A nanobody interface with the sulfur carrier protein ThiS

The nanobody covers a surface of ThiS, a sulfur carrier protein from Leptospirillum, formed by β-strands and neighboring loops. Valine, leucine, isoleucine and proline make this patch largely hydrophobic, while histidine and glutamate offer polar partners.

Target sequence: MPGLKIFNPEKEGGILVVIVFVNGEKQELPASSTVQSASEYLGISGKHLVAELNLEILPRDIWSEKKLADGDHLEFIGFVGGGRQES

Starting nanobody: EVQVVESGGGLVQPGGSLRLSCAASGFTFTKTDLLMAWYRQAPGNQHERVAIILEDGYTDYPDSVKGRFTISRDNAKNTGYLQMNSLKSEDTAVYYCARLGYDEETGRSGPYWGQGTQVTVSS

Co-folded model of the target and the binder:
Amino acid sequence: MPGLKIFNPEKEGGILVVIVFVNGEKQELPASSTVQSASEYLGISGKHLVAELNLEILPRDIWSEKKLADGDHLEFIGFVGGGRQES
Amino acid sequence: EVQVVESGGGLVQPGGSLRLSCAASGFTFTKTDLLMAWYRQAPGNQHERVAIILEDGYTDYPDSVKGRFTISRDNAKNTGYLQMNSLKSEDTAVYYCARLGYDEETGRSGPYWGQGTQVTVSS
Repeated sequence: MPGLKIFNPEKEGGILVVIVFVNGEKQELPASSTVQSASEYLGISGKHLVAELNLEILPRDIWSEKKLADGDHLEFIGFVGGGRQES
Repeated sequence: EVQVVESGGGLVQPGGSLRLSCAASGFTFTKTDLLMAWYRQAPGNQHERVAIILEDGYTDYPDSVKGRFTISRDNAKNTGYLQMNSLKSEDTAVYYCARLGYDEETGRSGPYWGQGTQVTVSS
């Protein structure tokens, strides 16, 4: 499997990354990522930013506790101008 | 307790229009201003979001309904709307409204869902 960062998760004590589709694009995130840490890792922000995980809207106060899994579809809605706001 | 009720569904011919309503009750007025979204689900399918409106008025739609569906809200009535124009048979589904907000009485942050309203587009 060329170029992949994971290749036998059961034998190596788990997955080093999770593969998540963020706003329609495949992303390799750290295996312990949450919705909150994914937004920070990808530099996605906005005053009224909303997250939708697997077609379920998530209130902002649970983002830090919501862990991501392989194959999750995450959409951030309402971020500024197609660009990212620096934290 | 927050309750959300959809209405305005029905039977309509292709090319027709319907306006759905999403009324909320049982909570403080400011909590329902955060977000409203409309989802739909046809039998045997995953549900899909067809419209969203955020607190600042930002709206978004998937390509399948863009230009045909318009989301809006009337904060004075604590009610939101989905205007559906140029309806097609593939728009046939149960339509659900979701509202997001913090309820200080329960400590819950939503989302709060209605029971759904049927839209059928058929000759």

All structures are models, and whether a mutation helps or harms binding is a computational prediction, untested by experiment. Residues are numbered sequentially along each chain, without an antibody scheme.

Initially, binder L35, I52 and L54 cover target V50, I57 and I77, while the binder's framework residues Y39 and R49 make polar contacts with target E52. Each round mutates the working design, the best so far, and only favorable changes are kept.

Round 1. L100→F + S109→N, both in CDR3, is computed to be strongly unfavorable. Originally, both residues rest on target P59, with the leucine also reaching I57. The variant cannot be placed reliably, so crowding by the larger phenylalanine is only a conjecture.

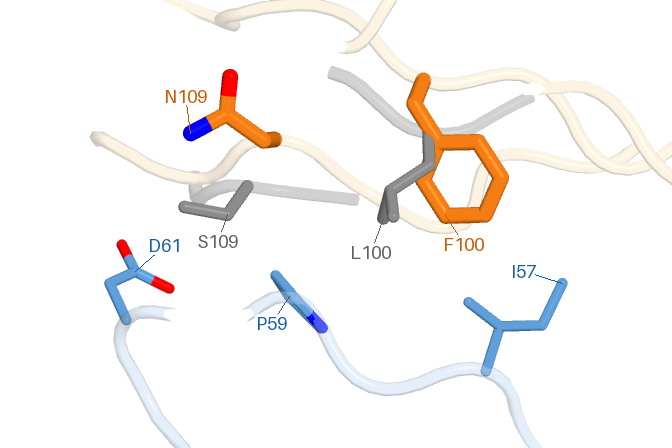
L100→F + S109→N overlaid on the earlier pose near target I57, P59 and D61, with old side chains gray, new ones orange and target residues blue. The close-ups each come from a single predicted structure, whose polar contacts are dashed; the text follows the consensus of the predictions, so the two can differ.

Round 2. D56→N + P111→G is also computed to be strongly unfavorable. CDR2's D56 lies against target H48, whereas CDR3's P111 only grazes target I57 and P59. No dependable binding geometry emerges; the lost charge or a more flexible loop could be responsible.

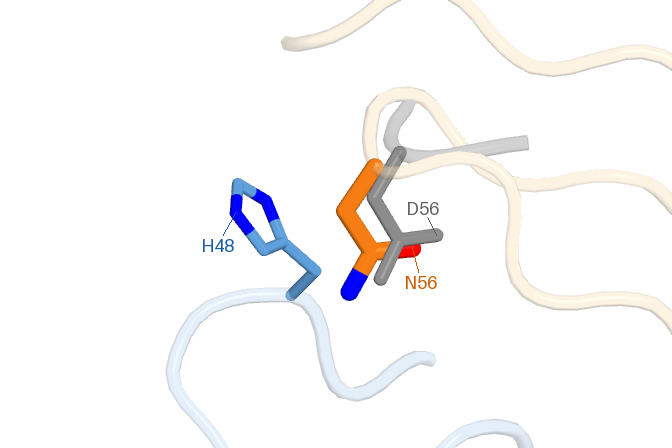
D56→N beside target H48.

Round 3. For L35→R + I52→T, the computed effect is highly unfavorable. CDR1's L35 covers target V50 and I57, and CDR2's I52 meets target I77. The variant's position is uncertain, but charged and polar replacements plausibly suit these hydrocarbon side chains poorly.

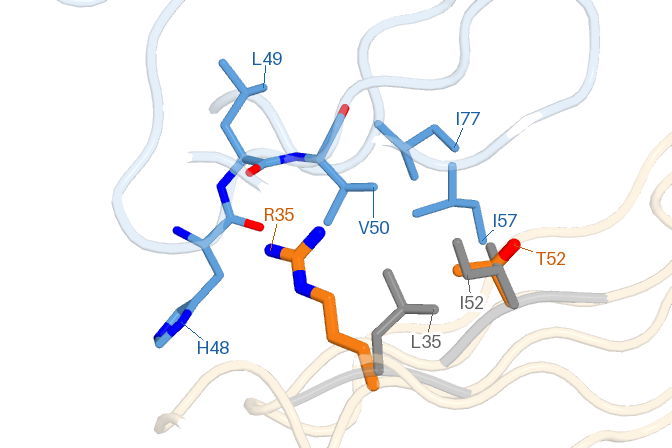
L35→R + I52→T superimposed on the earlier pose, with target V50, I57 and I77.

Round 4. L100→I + S109→I is computed to be unfavorable. Both positions keep their partners, and I109 additionally reaches target D61. Elsewhere, the hydrogen bond to target H48 passes from binder E55 to D56. These contacts offer no clear explanation for the decline.

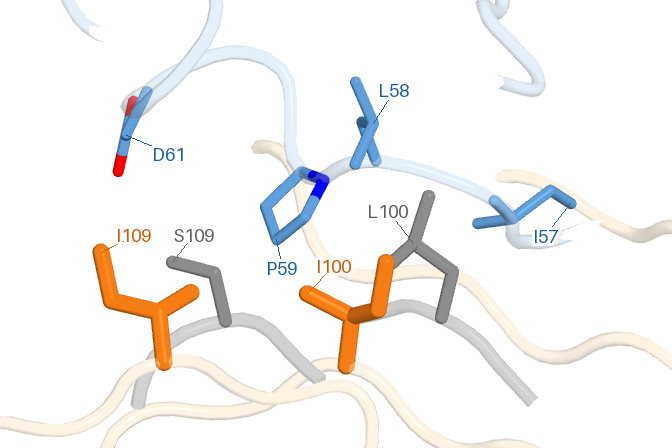
L100→I + S109→I near target I57, P59 and D61.

Round 5. With L35→Y + L54→D, the computed change is strongly unfavorable. Both leucines contact target V50, with CDR2's L54 also touching target I77, and their replacement leaves no convincing complex. Burying aspartate would be costly, and tyrosine may fit poorly.

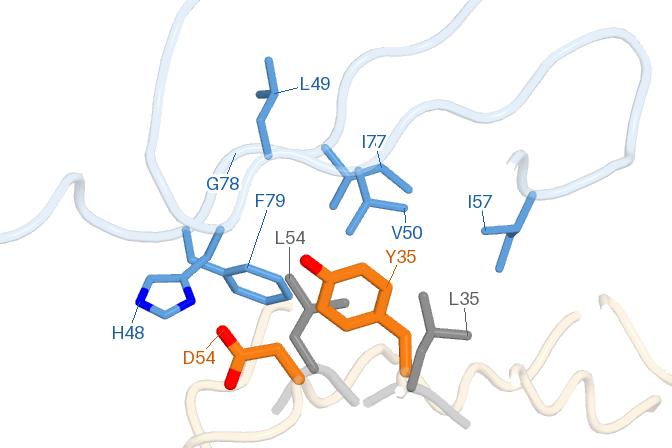
L35→Y + L54→D around target V50, I57 and I77.

Round 6. L100→I + G110→F is computed to be unfavorable. Binder L100 sits on target I57 and P59, while G110 in CDR3 merely brushes that proline. Phenylalanine adds considerable bulk, but without a trustworthy pose the cause stays unresolved.

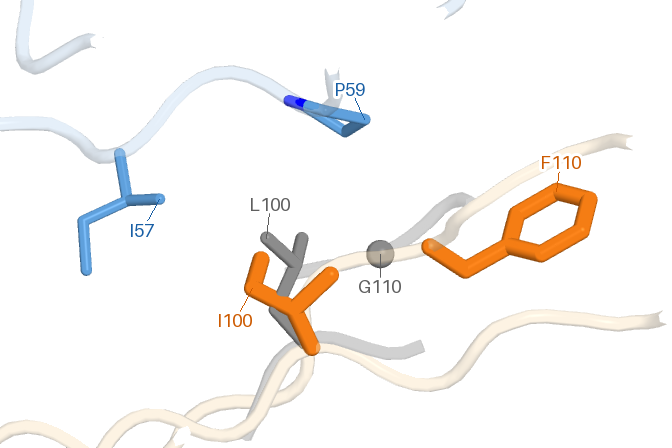
L100→I + G110→F beside target I57 and P59.

Round 7. The CDR2 pair L54→F + Y58→F is computed to be unfavorable. Position 54 keeps target V50 but trades I77 for H48, and position 58 leaves target I77 and G78 for F79. Binder E55 loses its hydrogen bond to target H48. These losses may outweigh the gains, which include binder R49 reaching target I77.

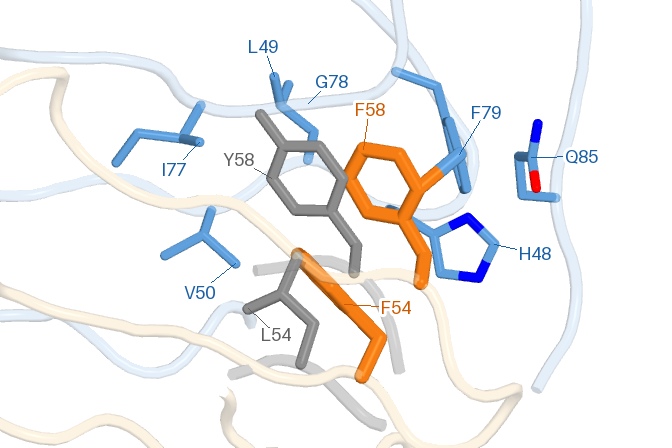
L54→F + Y58→F with target H48, V50, I77 and F79.

Round 8. L54→K + G110→M has a strongly unfavorable computed effect. Lysine replaces a leucine that covers target V50 and I77, and methionine enlarges a peripheral position. Although no reliable arrangement is found, the result suggests, like round 5, that position 54 tolerates charge poorly.

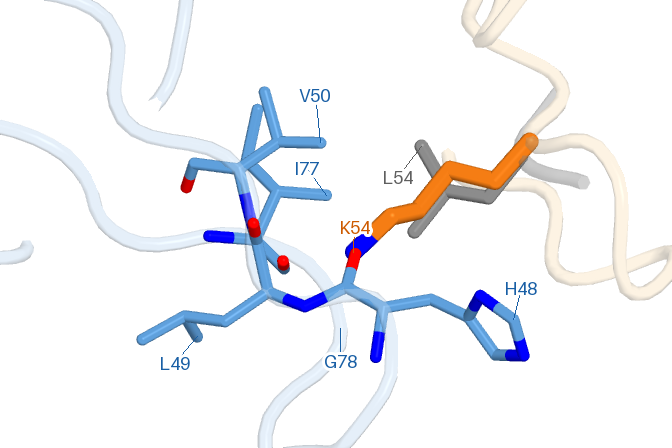
L54→K overlaid on the earlier pose near target V50 and I77.

Round 9. E55→R + P111→S is computed to be highly unfavorable. CDR2's E55 hydrogen-bonds to target H48, and arginine reverses its charge, while serine removes proline's restraint on CDR3. Either could matter, but the new contacts cannot be assigned.

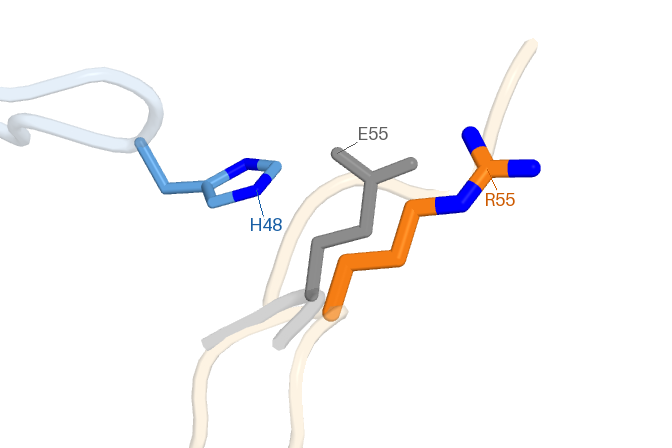
E55→R superimposed on the earlier pose beside target H48.

Round 10. For Y58→S + G110→H, the computed outcome is strongly unfavorable. Serine is probably too short to replace the tyrosine ring against target I77 and G78. The variant's placement is doubtful, leaving histidine's effect near target P59 unknown.

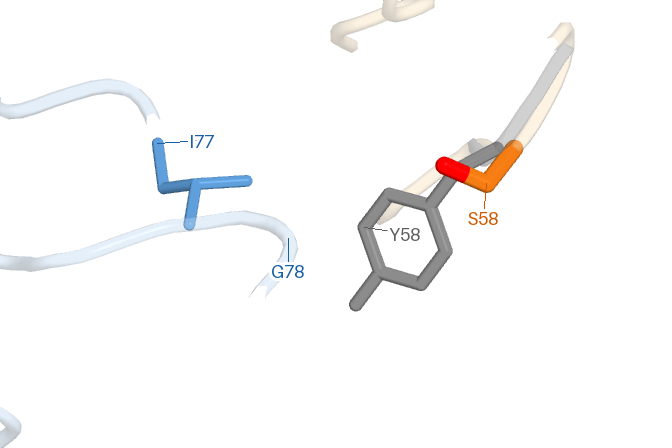
Y58→S overlaid on the earlier pose at target I77 and G78.

Round 11. D60→Y + G110→K is computed to be favorable, and both mutations enter the working design. In CDR2, D60 has no stable partner, whereas Y60 lies against target H48, I77 and G78 and hydrogen-bonds to the H48 backbone. K110 only skims target P59. Binder I52 moves from target I77 to I57, binder R49 reaches target I77, and target H48 gains binder L54 while losing E55. Tyrosine, pairing a broad ring with a hydroxyl, is the likelier contributor, though its effect is not isolated.

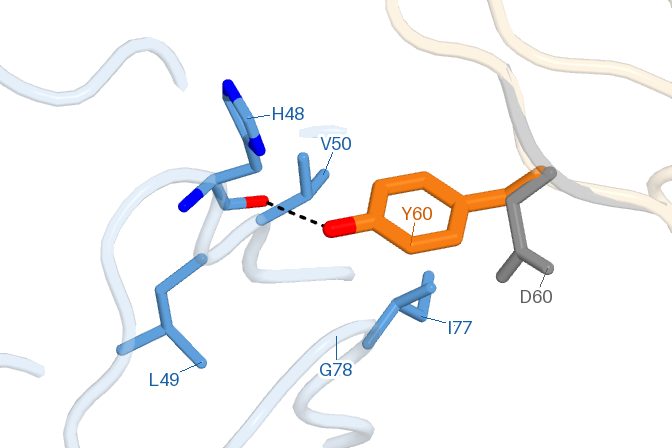
D60→Y near target H48, I77 and G78, with the old binder overlaid on the new pose.

Round 12. L100→I + P111→L is computed to be favorable and is carried forward as well. I100 retains target P59 but gives up I57, and L111, like the proline before it, makes only glancing contact. The contacts do not explain the gain. Since L100→I also appears in unfavorable rounds 4 and 6, the accompanying residues seem to matter.

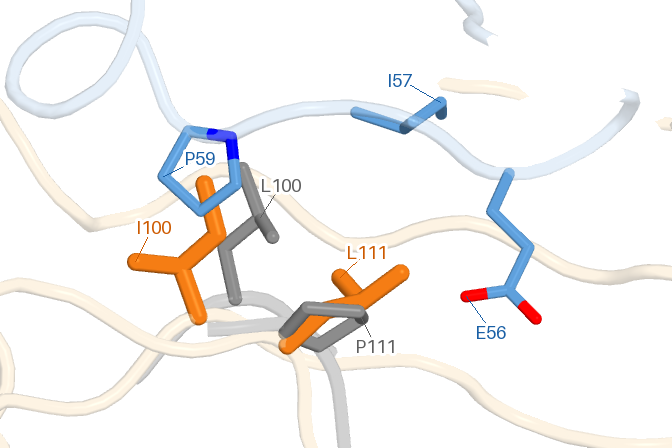
L100→I + P111→L beside target E56, I57 and P59.

Round 13. The computed effect of L35→R + Y58→F is strongly unfavorable. R35 abandons target V50 and I57 and scarcely reaches R60. Position 58, which now leans on target H48, keeps that contact. Lost hydrophobic cover at position 35 is the probable cause, consistent with round 3.

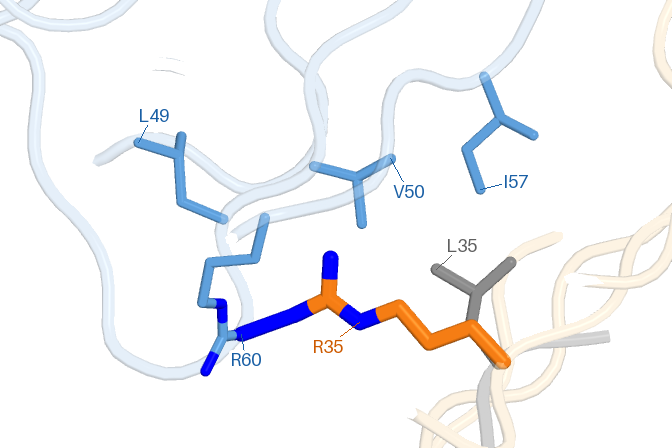
L35→R with target V50, I57 and R60.

Round 14. I52→Y + R108→M is computed to be highly unfavorable. Position 52 switches from target I57 to I77. In the working design, CDR3's R108 rests on target I62 and forms a salt bridge with target E65; methionine meets target D61 instead. The nanobody shifts, and its Y39 loses a hydrogen bond to the target's I57 backbone. Added bulk and lost charge pairing may both contribute.

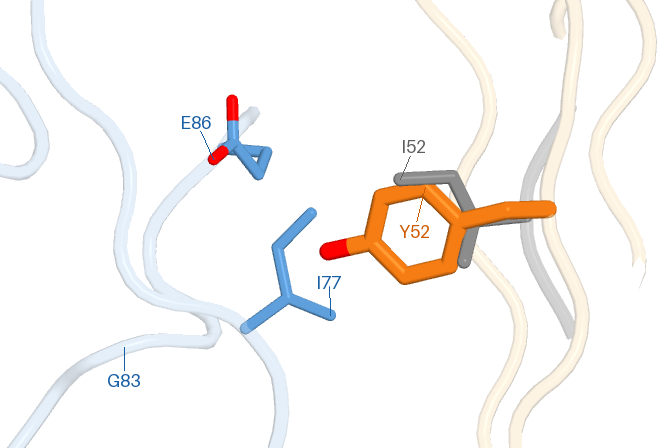
I52→Y near target I77, G83 and E86, with the old binder overlaid on the new pose.

Round 15. D56→N + I100→L is computed to be unfavorable. N56 still touches target H48 but lacks the hydrogen bond that D56 now makes, while position 100 stays on target P59. Binder I52 leaves target I57, and binder Y39 loses its bond to that residue's backbone. Aspartate may be the better histidine partner, as round 2 also allows.

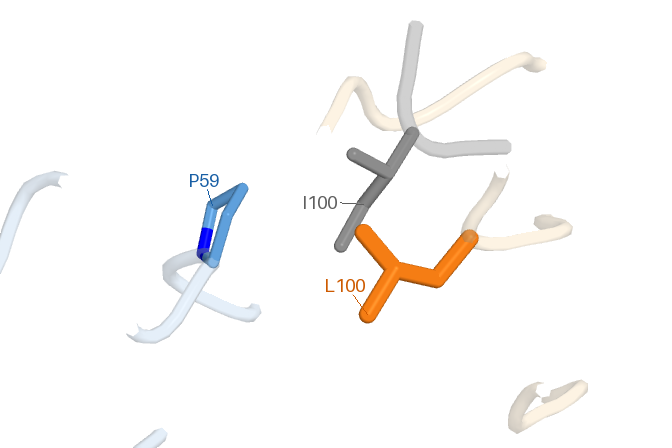
I100→L beside target P59.

Round 16. Y60→D + L111→P, restoring two starting residues, is computed to be unfavorable. D60 keeps target I77 but loses G78 and H48, including the backbone hydrogen bond. P111 gains closer contact with target E56 and P59, so the missing tyrosine is the more apparent explanation.

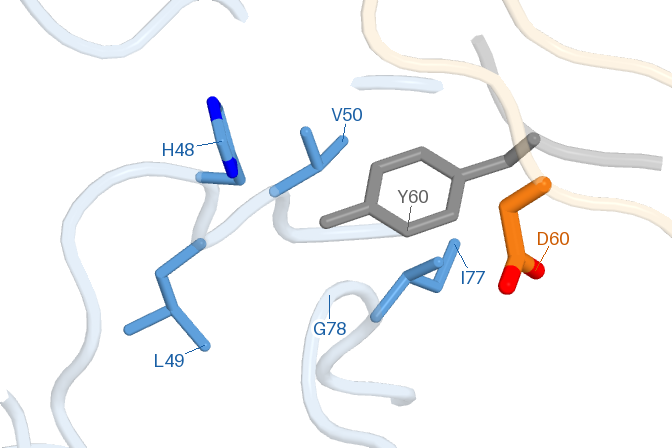
Y60→D with target H48, I77 and G78.

Round 17. For Y60→Q + L111→F, the computed result is strongly unfavorable. Glutamine forfeits the tyrosine's contacts and only grazes target E75 and I77. F111 settles against target I57, whose backbone loses its bond to binder Y39. A flexible amide seems a poor substitute for the ring, although phenylalanine may share responsibility.

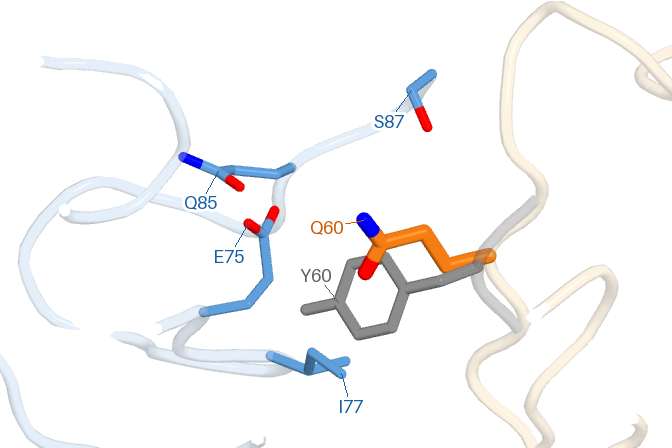
Y60→Q near target E75 and I77, with the old binder overlaid on the new pose.

Round 18. L35→A + Y60→D is computed to be unfavorable. Alanine loses target I57 and hardly reaches V50, while aspartate holds none of the tyrosine's contacts. Binder E55 regains its bond to target H48, apparently too little to offset the reduced hydrophobic cover.

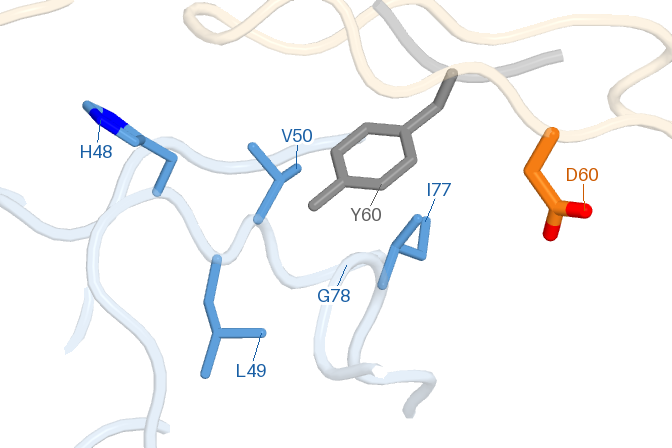
Y60→D beside target H48, V50 and I77.

The best design is that of round 12, carrying D60→Y + L100→I + G110→K + P111→L. It is computed to be far more favorable than the start, with moderate confidence in the modelled interface.

Final sequence: EVQVVESGGGLVQPGGSLRLSCAASGFTFTKTDLLMAWYRQAPGNQHERVAIILEDGYTYYPDSVKGRFTISRDNAKNTGYLQMNSLKSEDTAVYYCARIGYDEETGRSKLYWGQGTQVTVSS

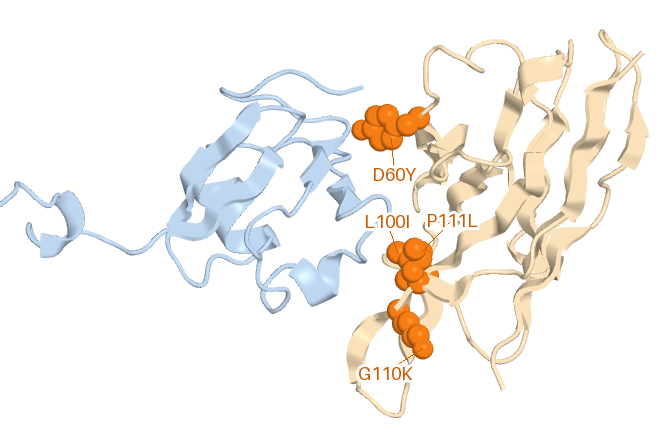
The final complex, with ThiS pale blue, the nanobody pale orange and side chains that differ from the start as orange spheres.

The predictions favor a binder with an aliphatic center: L35, I52 and L54 over target V50 and I57, with I100 on target P59. Around target H48, they favor tyrosine at binder position 60, which also covers target I77 and G78, alongside binder D56 and Y58. Polar contacts border this center, with binder Y39 and R49 engaging target E52, binder R108 pairing with target E65, and binder S109 bonding to target D61. Binder K110 and L111 belong to the preferred sequence but have no clear contact role. Because mutations come in pairs, individual preferences remain inferences. With that limit, the predictions argue against charge or aromatic bulk in the aliphatic center, shrinking positions 35 or 58, replacing Y60 with aspartate or glutamine, and neutralizing D56 or R108.